Target, a DUF695 domain-containing protein from Bacteroidota: MIKIKVLDIDEGDDLIHYHIFVDNGICSVGIEVYEYDDAFQKFAEELITFPKNVNDEVKFEIGEKDKKWAFYFMIKVYCYLRNGQSALKIDAWNNGDEETEYNASFTLKAEPASLNRLGNSLKNWNPKSYQEFEWKEFA

Starting minibinder: DRERRERRRRILLMFIAEFRREGLFDPDVEARLMALRREHADADPETLAAVFNRFLEEVRAAR

Modelled complex:
Amino acid sequence: MIKIKVLDIDEGDDLIHYHIFVDNGICSVGIEVYEYDDAFQKFAEELITFPKNVNDEVKFEIGEKDKKWAFYFMIKVYCYLRNGQSALKIDAWNNGDEETEYNASFTLKAEPASLNRLGNSLKNWNPKSYQEFEWKEFA
Amino acid sequence: DRERRERRRRILLMFIAEFRREGLFDPDVEARLMALRREHADADPETLAAVFNRFLEEVRAAR
């Protein structure tokens, strides 16, 4: 599952402090990121038509794996079998100090229809109006 | 402007990382950084960075 919560909004320019939580039933990660209110819209639009073919790939990537920056977070969506069976790969790095640093990388399997629904749900989500988002990969 | 927004976001992220490296980052510091961003909404990125650096120096001195 993916859960996104709005922790704070800078109403002056719509910068939003998000908490992103991802759980595949075995592994989970939570990460705080700072992005604008429209951060997910390009990713959402690409998911709506995913997959165009079995080699299609959709990527959401913010931040960098450099401790000069506050975080790195990535979702990569792809087909892992030629029959179109699909997954999301997660990579999250909080870029913390020695005592607080963590990273996690794992996958969620999801049917293409569930990924299309993720896209539609994100496209219709306004984090300034509704401050919690949830998607489950299975129906 | 998209570029201006992105530079201001990157400056925030750089200073969050700086506060963390010094063991100074907590919810109160985060809230103050966000408030300073809003108070200086019209400032260019370099001016915002100077405001954040002054805040960092203040927190260092109170340590």

All structures and binding effects described here were predicted by computation, and none was measured in the laboratory.

## Step 1: Leu13→Val

Leu13→Val, in the binder's first helix, improved predicted binding and entered the working design. Leucine had rested against the target's Tyr34, Ala70 and Phe71. Valine kept the latter two and traded Tyr34 for Trp69, while binder Ala17 gained contact with target Ala70. The shorter hydrophobic side chain may have let the helix settle closer to this target loop.

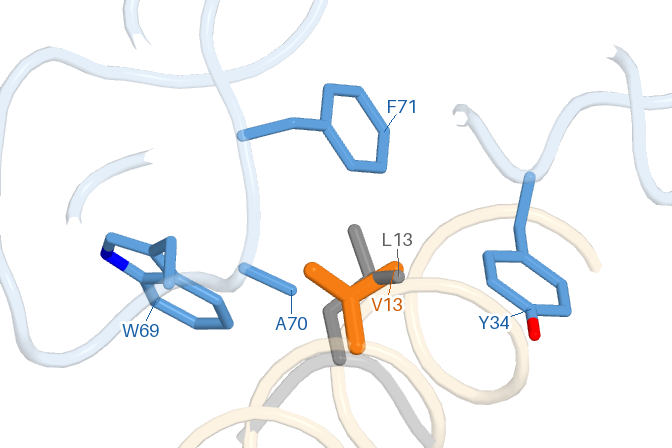
Leu13→Val, with the old side chain in gray, the new one in orange, and target Tyr34, Trp69, Ala70 and Phe71 in blue. These views use one predicted model apiece and draw its polar contacts as dashes; the text follows the consensus of the predictions, so the two can differ.

## Step 2: Ala17→Phe + Phe25→Leu

With Ala17→Phe + Phe25→Leu, the binder was predicted to bind more weakly, and the pair was dropped. On the first helix, Phe17 kept alanine's contacts with target Trp69 and Ala70 and added Lys68, but binder Arg21 lost its hydrogen bond to the target's Lys67 backbone. In a binder loop, Leu25 gave up phenylalanine's faint contact with target Tyr34. New hydrogen bonds from binder Arg5 and Arg20 evidently did not compensate, and either replacement could have been responsible.

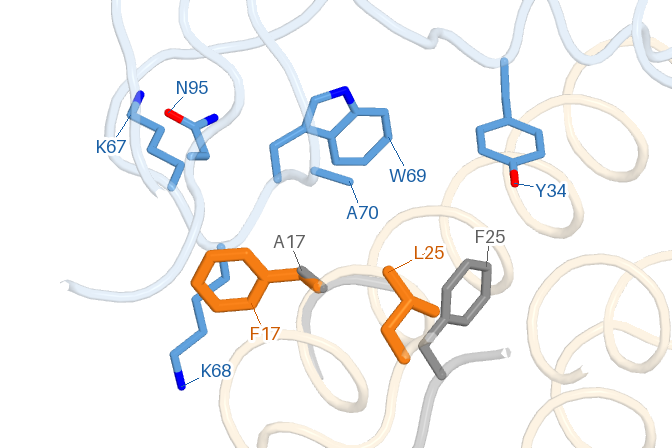
Ala17→Phe + Phe25→Leu, shown with target Tyr34, Lys67 through Ala70, and Asn95.

## Step 3: Ile16→Arg

Ile16→Arg, in the first helix, greatly reduced predicted binding and was not kept. Isoleucine had lain against both Tyr34 and Ala70 of the target. Arginine stayed against Tyr34 and hydrogen-bonded to it but left Ala70, and binder Arg38 lost a salt bridge to target Asp10. The cost of placing a charge on this largely nonpolar patch probably outweighed the gains, which included hydrogen bonds from binder Arg20 to the target backbone at Asn94 and Asn95.

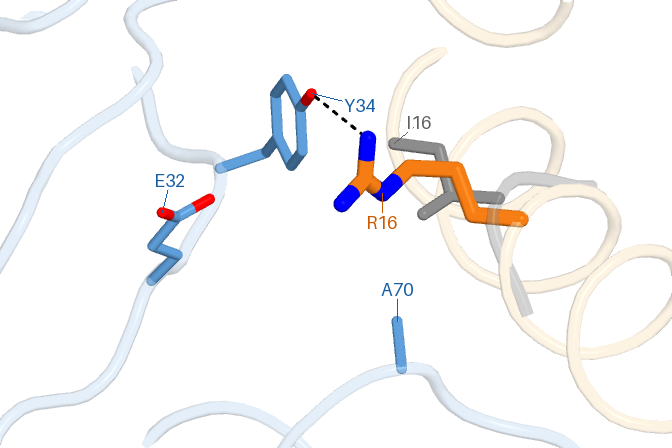
Ile16→Arg beside target Glu32, Tyr34 and Ala70.

## Step 4: Met14→Glu + Met34→Leu

Met14→Glu + Met34→Leu was computed to be strongly unfavorable, so both methionines stayed. Glu14, in the first helix, still touched target Trp69, though a carboxylate generally suits an aromatic face less well than methionine does. In the second helix, Met34 had leaned on target Asp10 and Leu15, whereas leucine only grazed Asp8 and Asp10. The added charge, the looser fit or both could explain the result.

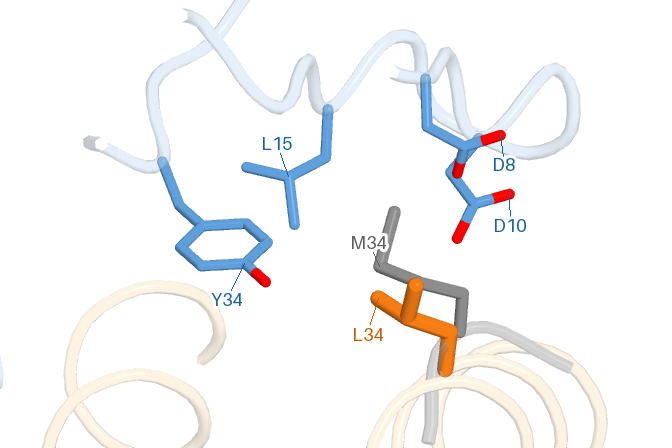
Met34→Leu with target Asp8, Asp10, Leu15 and Tyr34.

## Step 5: Arg20→Gln + Glu30→Arg

The variant with Arg20→Gln + Glu30→Arg was expected to be a stronger binder and became the working design. Glu30, in the second helix, had only brushed target His17 and Tyr34. Arginine hydrogen-bonded to both, lay against His17 and formed a salt bridge with target Asp8. In the first helix, Gln20 lost arginine's hydrogen bond to the target's Ala70 backbone. Elsewhere, binder Arg21 gained contact with target Lys67, and binder Arg38 with target Glu11 and Gly12. Reversing the charge beside an acidic target strand was a plausible source of the benefit, but neither replacement was tried alone.

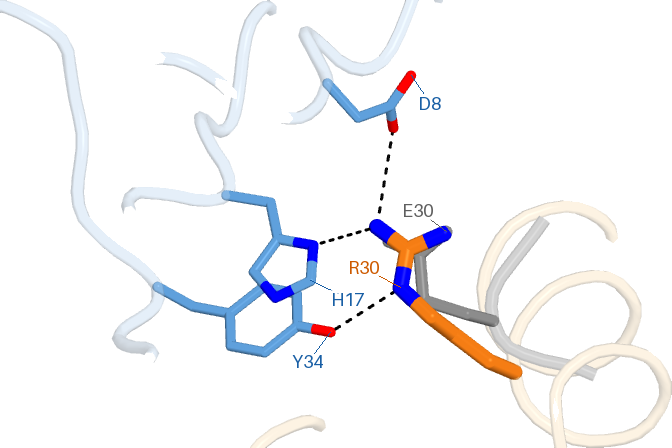
Glu30→Arg with target Asp8, His17 and Tyr34.

## Step 6: Ile16→Arg

Ile16→Arg, now made in the updated working design, was predicted to bind far more weakly and was discarded. Isoleucine had bridged target Tyr34 and Ala70, but the arginine variant could not be placed reliably, leaving no new contacts to interpret. The outcome agreed with step 3 in suggesting that this site tolerated charge poorly.

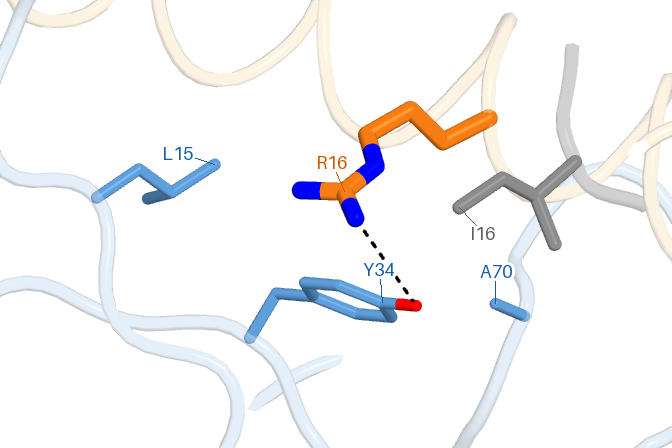
Ile16→Arg near target Leu15, Tyr34 and Ala70.

## Step 7: Ala17→Gly

Ala17→Gly improved predicted binding and was carried forward. Alanine had sat against target Lys68, Trp69 and Ala70, while glycine only skimmed that loop. The gains came from its neighbors on the first helix: Val13 formed a backbone-to-backbone hydrogen bond with target Ala70, and Gln20 met the same residue and hydrogen-bonded to its backbone. Glycine usually costs a helix some stability, but removing the methyl group may have allowed a closer approach that was worth more.

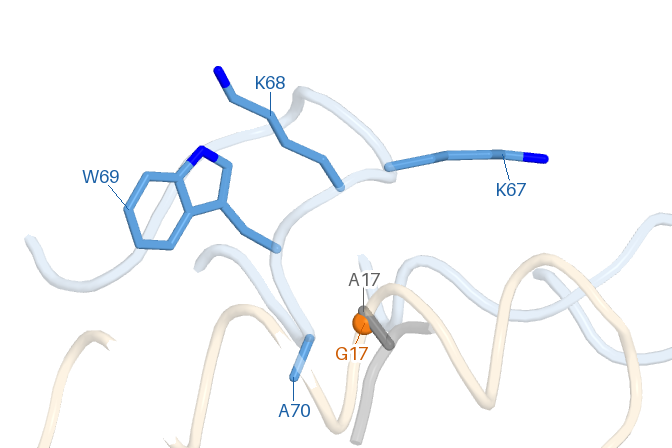
Ala17→Gly beside target Lys67, Lys68, Trp69 and Ala70.

## Step 8: Met14→Val

Met14→Val left predicted binding essentially unchanged, and the working design kept methionine. Both side chains reached target Trp69 from the first helix, which suggested that a smaller hydrophobic group could serve this contact about equally well.

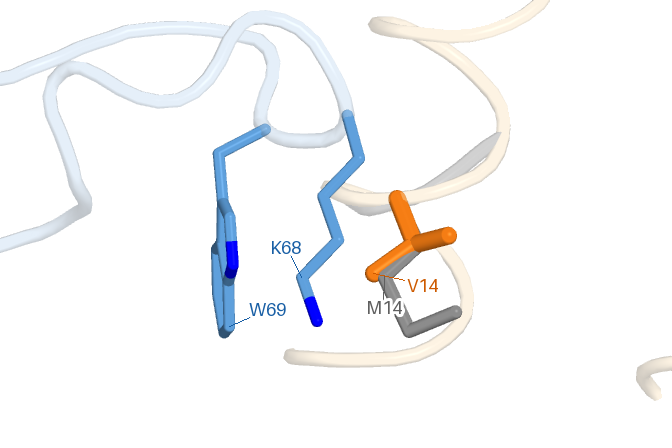
Met14→Val with target Lys68 and Trp69.

## Step 9: Arg38→His

Arg38→His, in the second helix, was computed to be unfavorable and was set aside. Arginine had stretched along target Asp10, Glu11 and Gly12, forming salt bridges with both acids. Histidine hardly reached Asp10 and Gly12, and binder Gln20 lost a hydrogen bond to the target's Asn94 backbone. Being shorter and mostly neutral, histidine was probably a poor match for this acidic stretch.

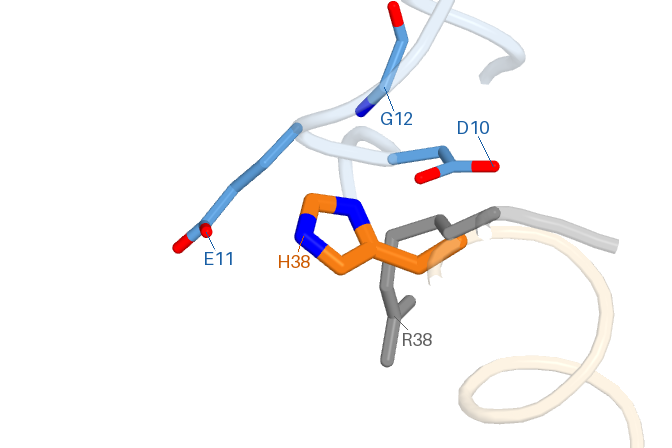
Arg38→His alongside target Asp10, Glu11 and Gly12.

## Step 10: Glu18→Tyr

After Glu18→Tyr, in the first helix, predicted binding was about the same, so glutamate remained. Tyrosine settled against target Lys68, which glutamate had scarcely touched. The added contact brought no clear benefit, perhaps because it involved a flexible lysine at the rim of the interface.

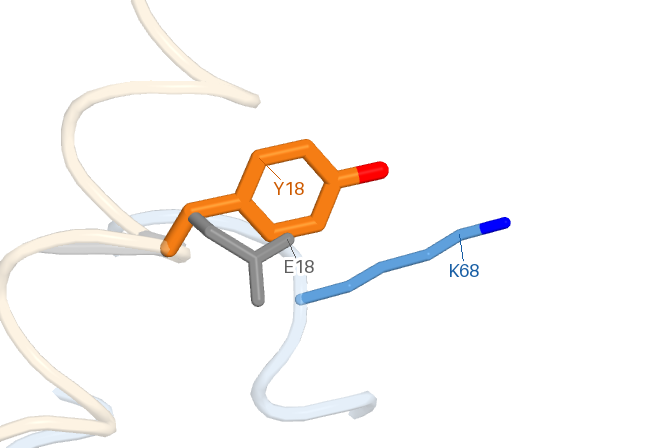
Glu18→Tyr next to target Lys68.

## Step 11: Arg30→Ile

Arg30→Ile reduced predicted binding and was not adopted. In the working design as then modelled, this second-helix arginine lay against target His17, although the polar bonds seen in step 5 were no longer evident. Isoleucine lost His17 and made only glancing contact with target Tyr34. Arginine's reach, and possibly its charge near an acidic surface, seemed to matter.

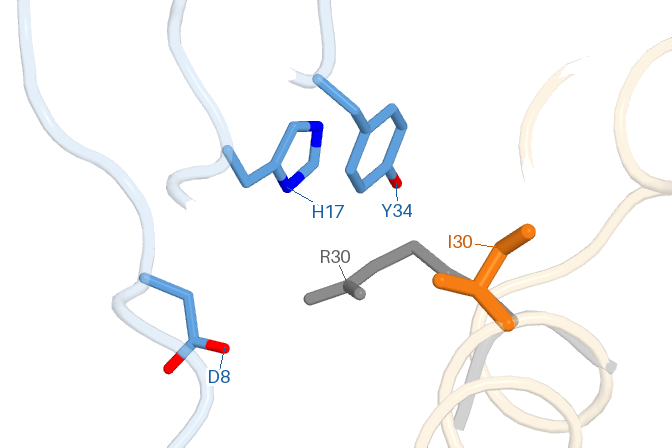
Arg30→Ile with target Asp8, His17 and Tyr34.

## Step 12: Ile16→Met + Arg37→Tyr

Ile16→Met + Arg37→Tyr was expected to give a weaker binder, and neither replacement was kept. Met16 held on to target Tyr34 but lost Ala70. In the second helix, Tyr37 preserved a hydrogen bond to target Tyr36 and made contact with Asp10, Asp13 and Leu15, but arginine's salt bridge to Asp13 became a hydrogen bond.

Salt bridges also shifted elsewhere: binder Arg2 took over from Arg5 at target Asp38, and binder Arg8 reached target Asp13. Binder Met34 and Arg38 no longer rested on target Asp10. With so much rearranged, the loss could not be assigned to either replacement.

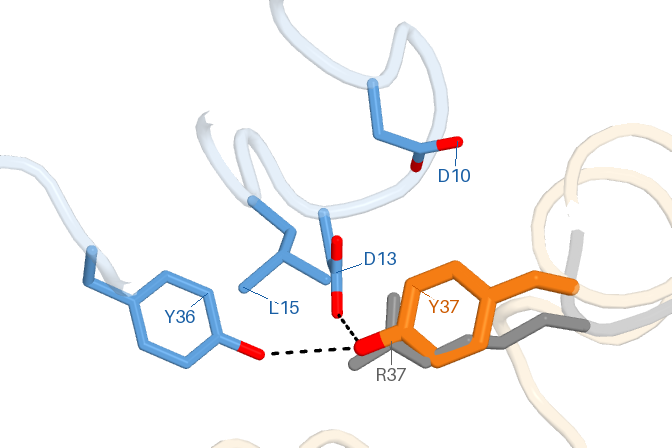
Arg37→Tyr among target Asp10, Asp13, Leu15 and Tyr36.

## Step 13: Arg9→His

With Arg9→His in the first helix, the design was predicted to bind more weakly, so arginine stayed. Arg9 had touched target Leu15, Glu35 and Tyr36, hydrogen-bonded to the Tyr34 backbone and formed a salt bridge with Glu35. Histidine kept much of this but lost the salt bridge and Leu15, and binder Gln20 and Arg38 also shed contacts. The site appeared to reward both length and positive charge.

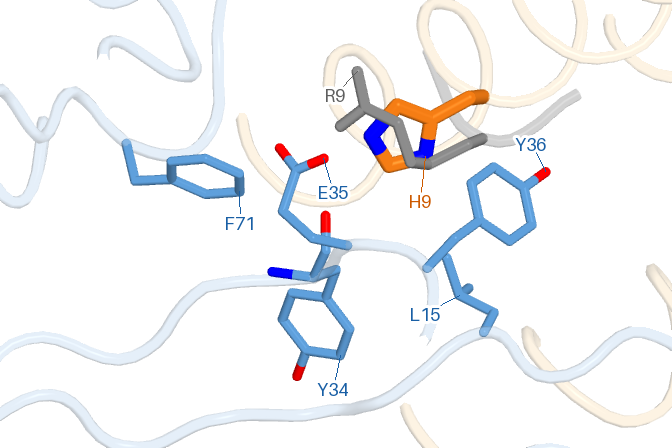
Arg9→His with target Leu15, Tyr34, Glu35 and Tyr36.

## Step 14: Ile16→Lys + Glu46→Ala

Ile16→Lys + Glu46→Ala sharply reduced predicted binding and was rejected. Lysine touched target Tyr34 and Ala70 just as isoleucine had, and position 46, in the binder's third helix, had no lasting target contact in either form. The contacts alone therefore did not explain the loss. Partial burial of a charge at position 16 would fit the arginine results, though an effect of Ala46 could not be excluded.

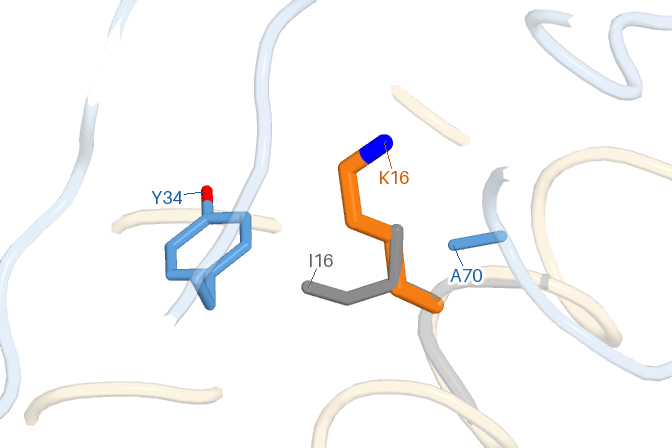
Ile16→Lys with target Tyr34 and Ala70.

## Step 15: Gly17→Tyr + Arg30→Ile

The pair Gly17→Tyr + Arg30→Ile was computed to be unfavorable, leaving the working design as it was. Tyrosine spread over target Lys68, Trp69, Ala70 and Asn95, but the backbone hydrogen bond between binder Val13 and target Ala70, which had arrived with glycine, disappeared. Ile30 exchanged target His17 for Tyr34. Bulk at position 17 may have held the helix away from the loop, but Arg30→Ile had already reduced predicted binding alone, so tyrosine's share was uncertain.

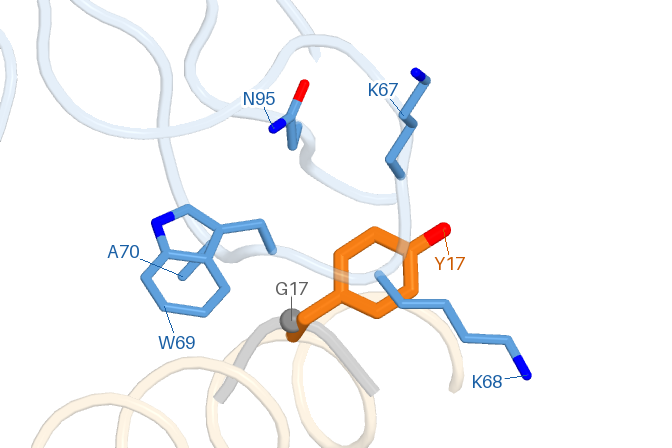
Gly17→Tyr beside target Lys67 through Ala70 and Asn95.

## Step 16: Arg10→His

Arg10→His, in the first helix, made no appreciable difference to predicted binding and was not carried forward. Histidine maintained the contact with target Trp69 while losing the salt bridge to Glu64. That ion pair apparently contributed little, in contrast to the interactions of binder Arg9 and Arg38, which histidine had not matched.

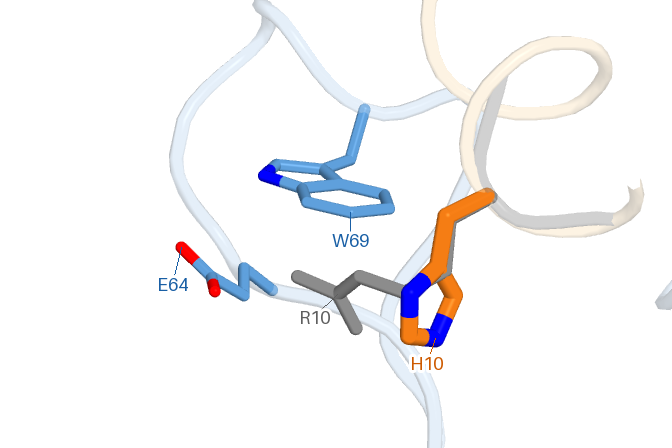
Arg10→His with target Glu64 and Trp69.

## Step 17: Arg9→Thr + Arg10→Tyr

The variant with Arg9→Thr + Arg10→Tyr was expected to be a much weaker binder and was dropped. Thr9 only grazed target Leu15, Tyr34 and Tyr36, losing both the Glu35 salt bridge and the hydrogen bond to the Tyr34 backbone. Binder Arg5 also lost its backbone hydrogen bond with target Tyr36. Tyr10, like histidine before it, kept target Trp69 and lost Glu64. That resemblance made position 9 the likelier cause, although threonine was never tried alone.

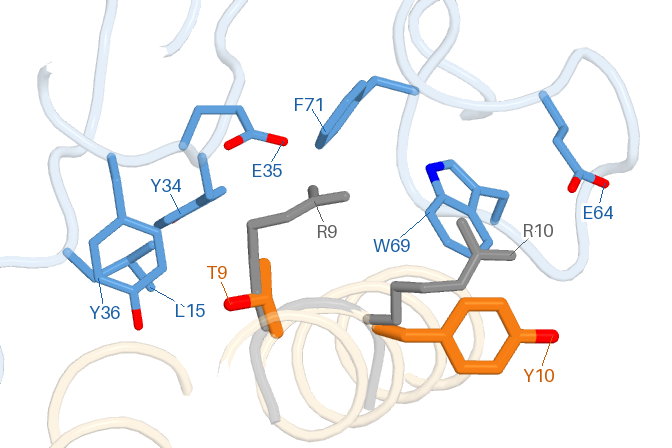
Arg9→Thr + Arg10→Tyr with target Leu15, Tyr34, Glu35, Tyr36, Glu64 and Trp69.

## The final design

The best design overall was the working design reached in step 7, carrying Leu13→Val + Ala17→Gly + Arg20→Gln + Glu30→Arg. It was predicted to bind far more tightly than the starting minibinder, and its interface was modelled with confidence.

Final sequence: DRERRERRRRILVMFIGEFQREGLFDPDVRARLMALRREHADADPETLAAVFNRFLEEVRAAR

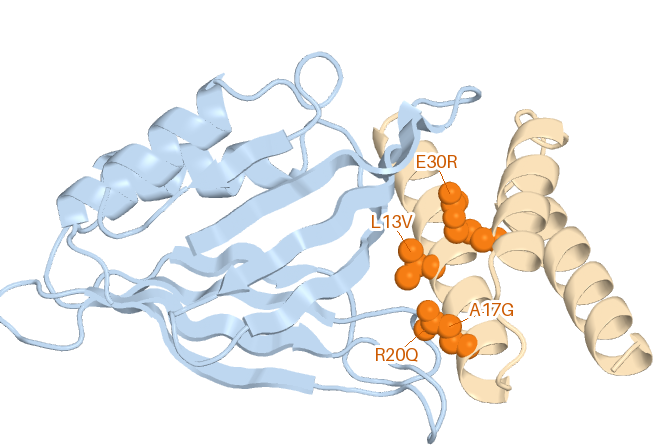
The whole final complex, with the target in pale blue, the binder in pale orange and the side chains that differ from the start as orange spheres.

## What the predictions favored

At the center of the interface, the predictions favored a close, nonpolar fit of the first helix against target Tyr34 and the loop from Trp69 to Phe71. This meant a compact valine at binder position 13, isoleucine at 16 and glycine at 17, with Gln20 hydrogen-bonding to the target backbone at Ala70, Asn94 and Asn95. Position 14 accepted methionine or valine, and positions 10 and 18 also showed some freedom.

Around that center, they favored long, positively charged side chains on the binder: Arg9 at target Glu35, Arg38 at target Asp10 and Glu11, and Arg30 at target His17. The case for binder Met34 and Arg37 rested only on paired replacements, while Arg5 and Leu12 made contacts but were never varied.

The clearest things to avoid were a positive charge at binder position 16 and shorter, neutral side chains at 9, 30 and 38. Aromatic bulk at 17 and an acid at 14 were also suspect, though neither was isolated. Extra contact alone did not reliably improve predicted binding, and at positions 13 and 17 the predictions preferred a smaller side chain.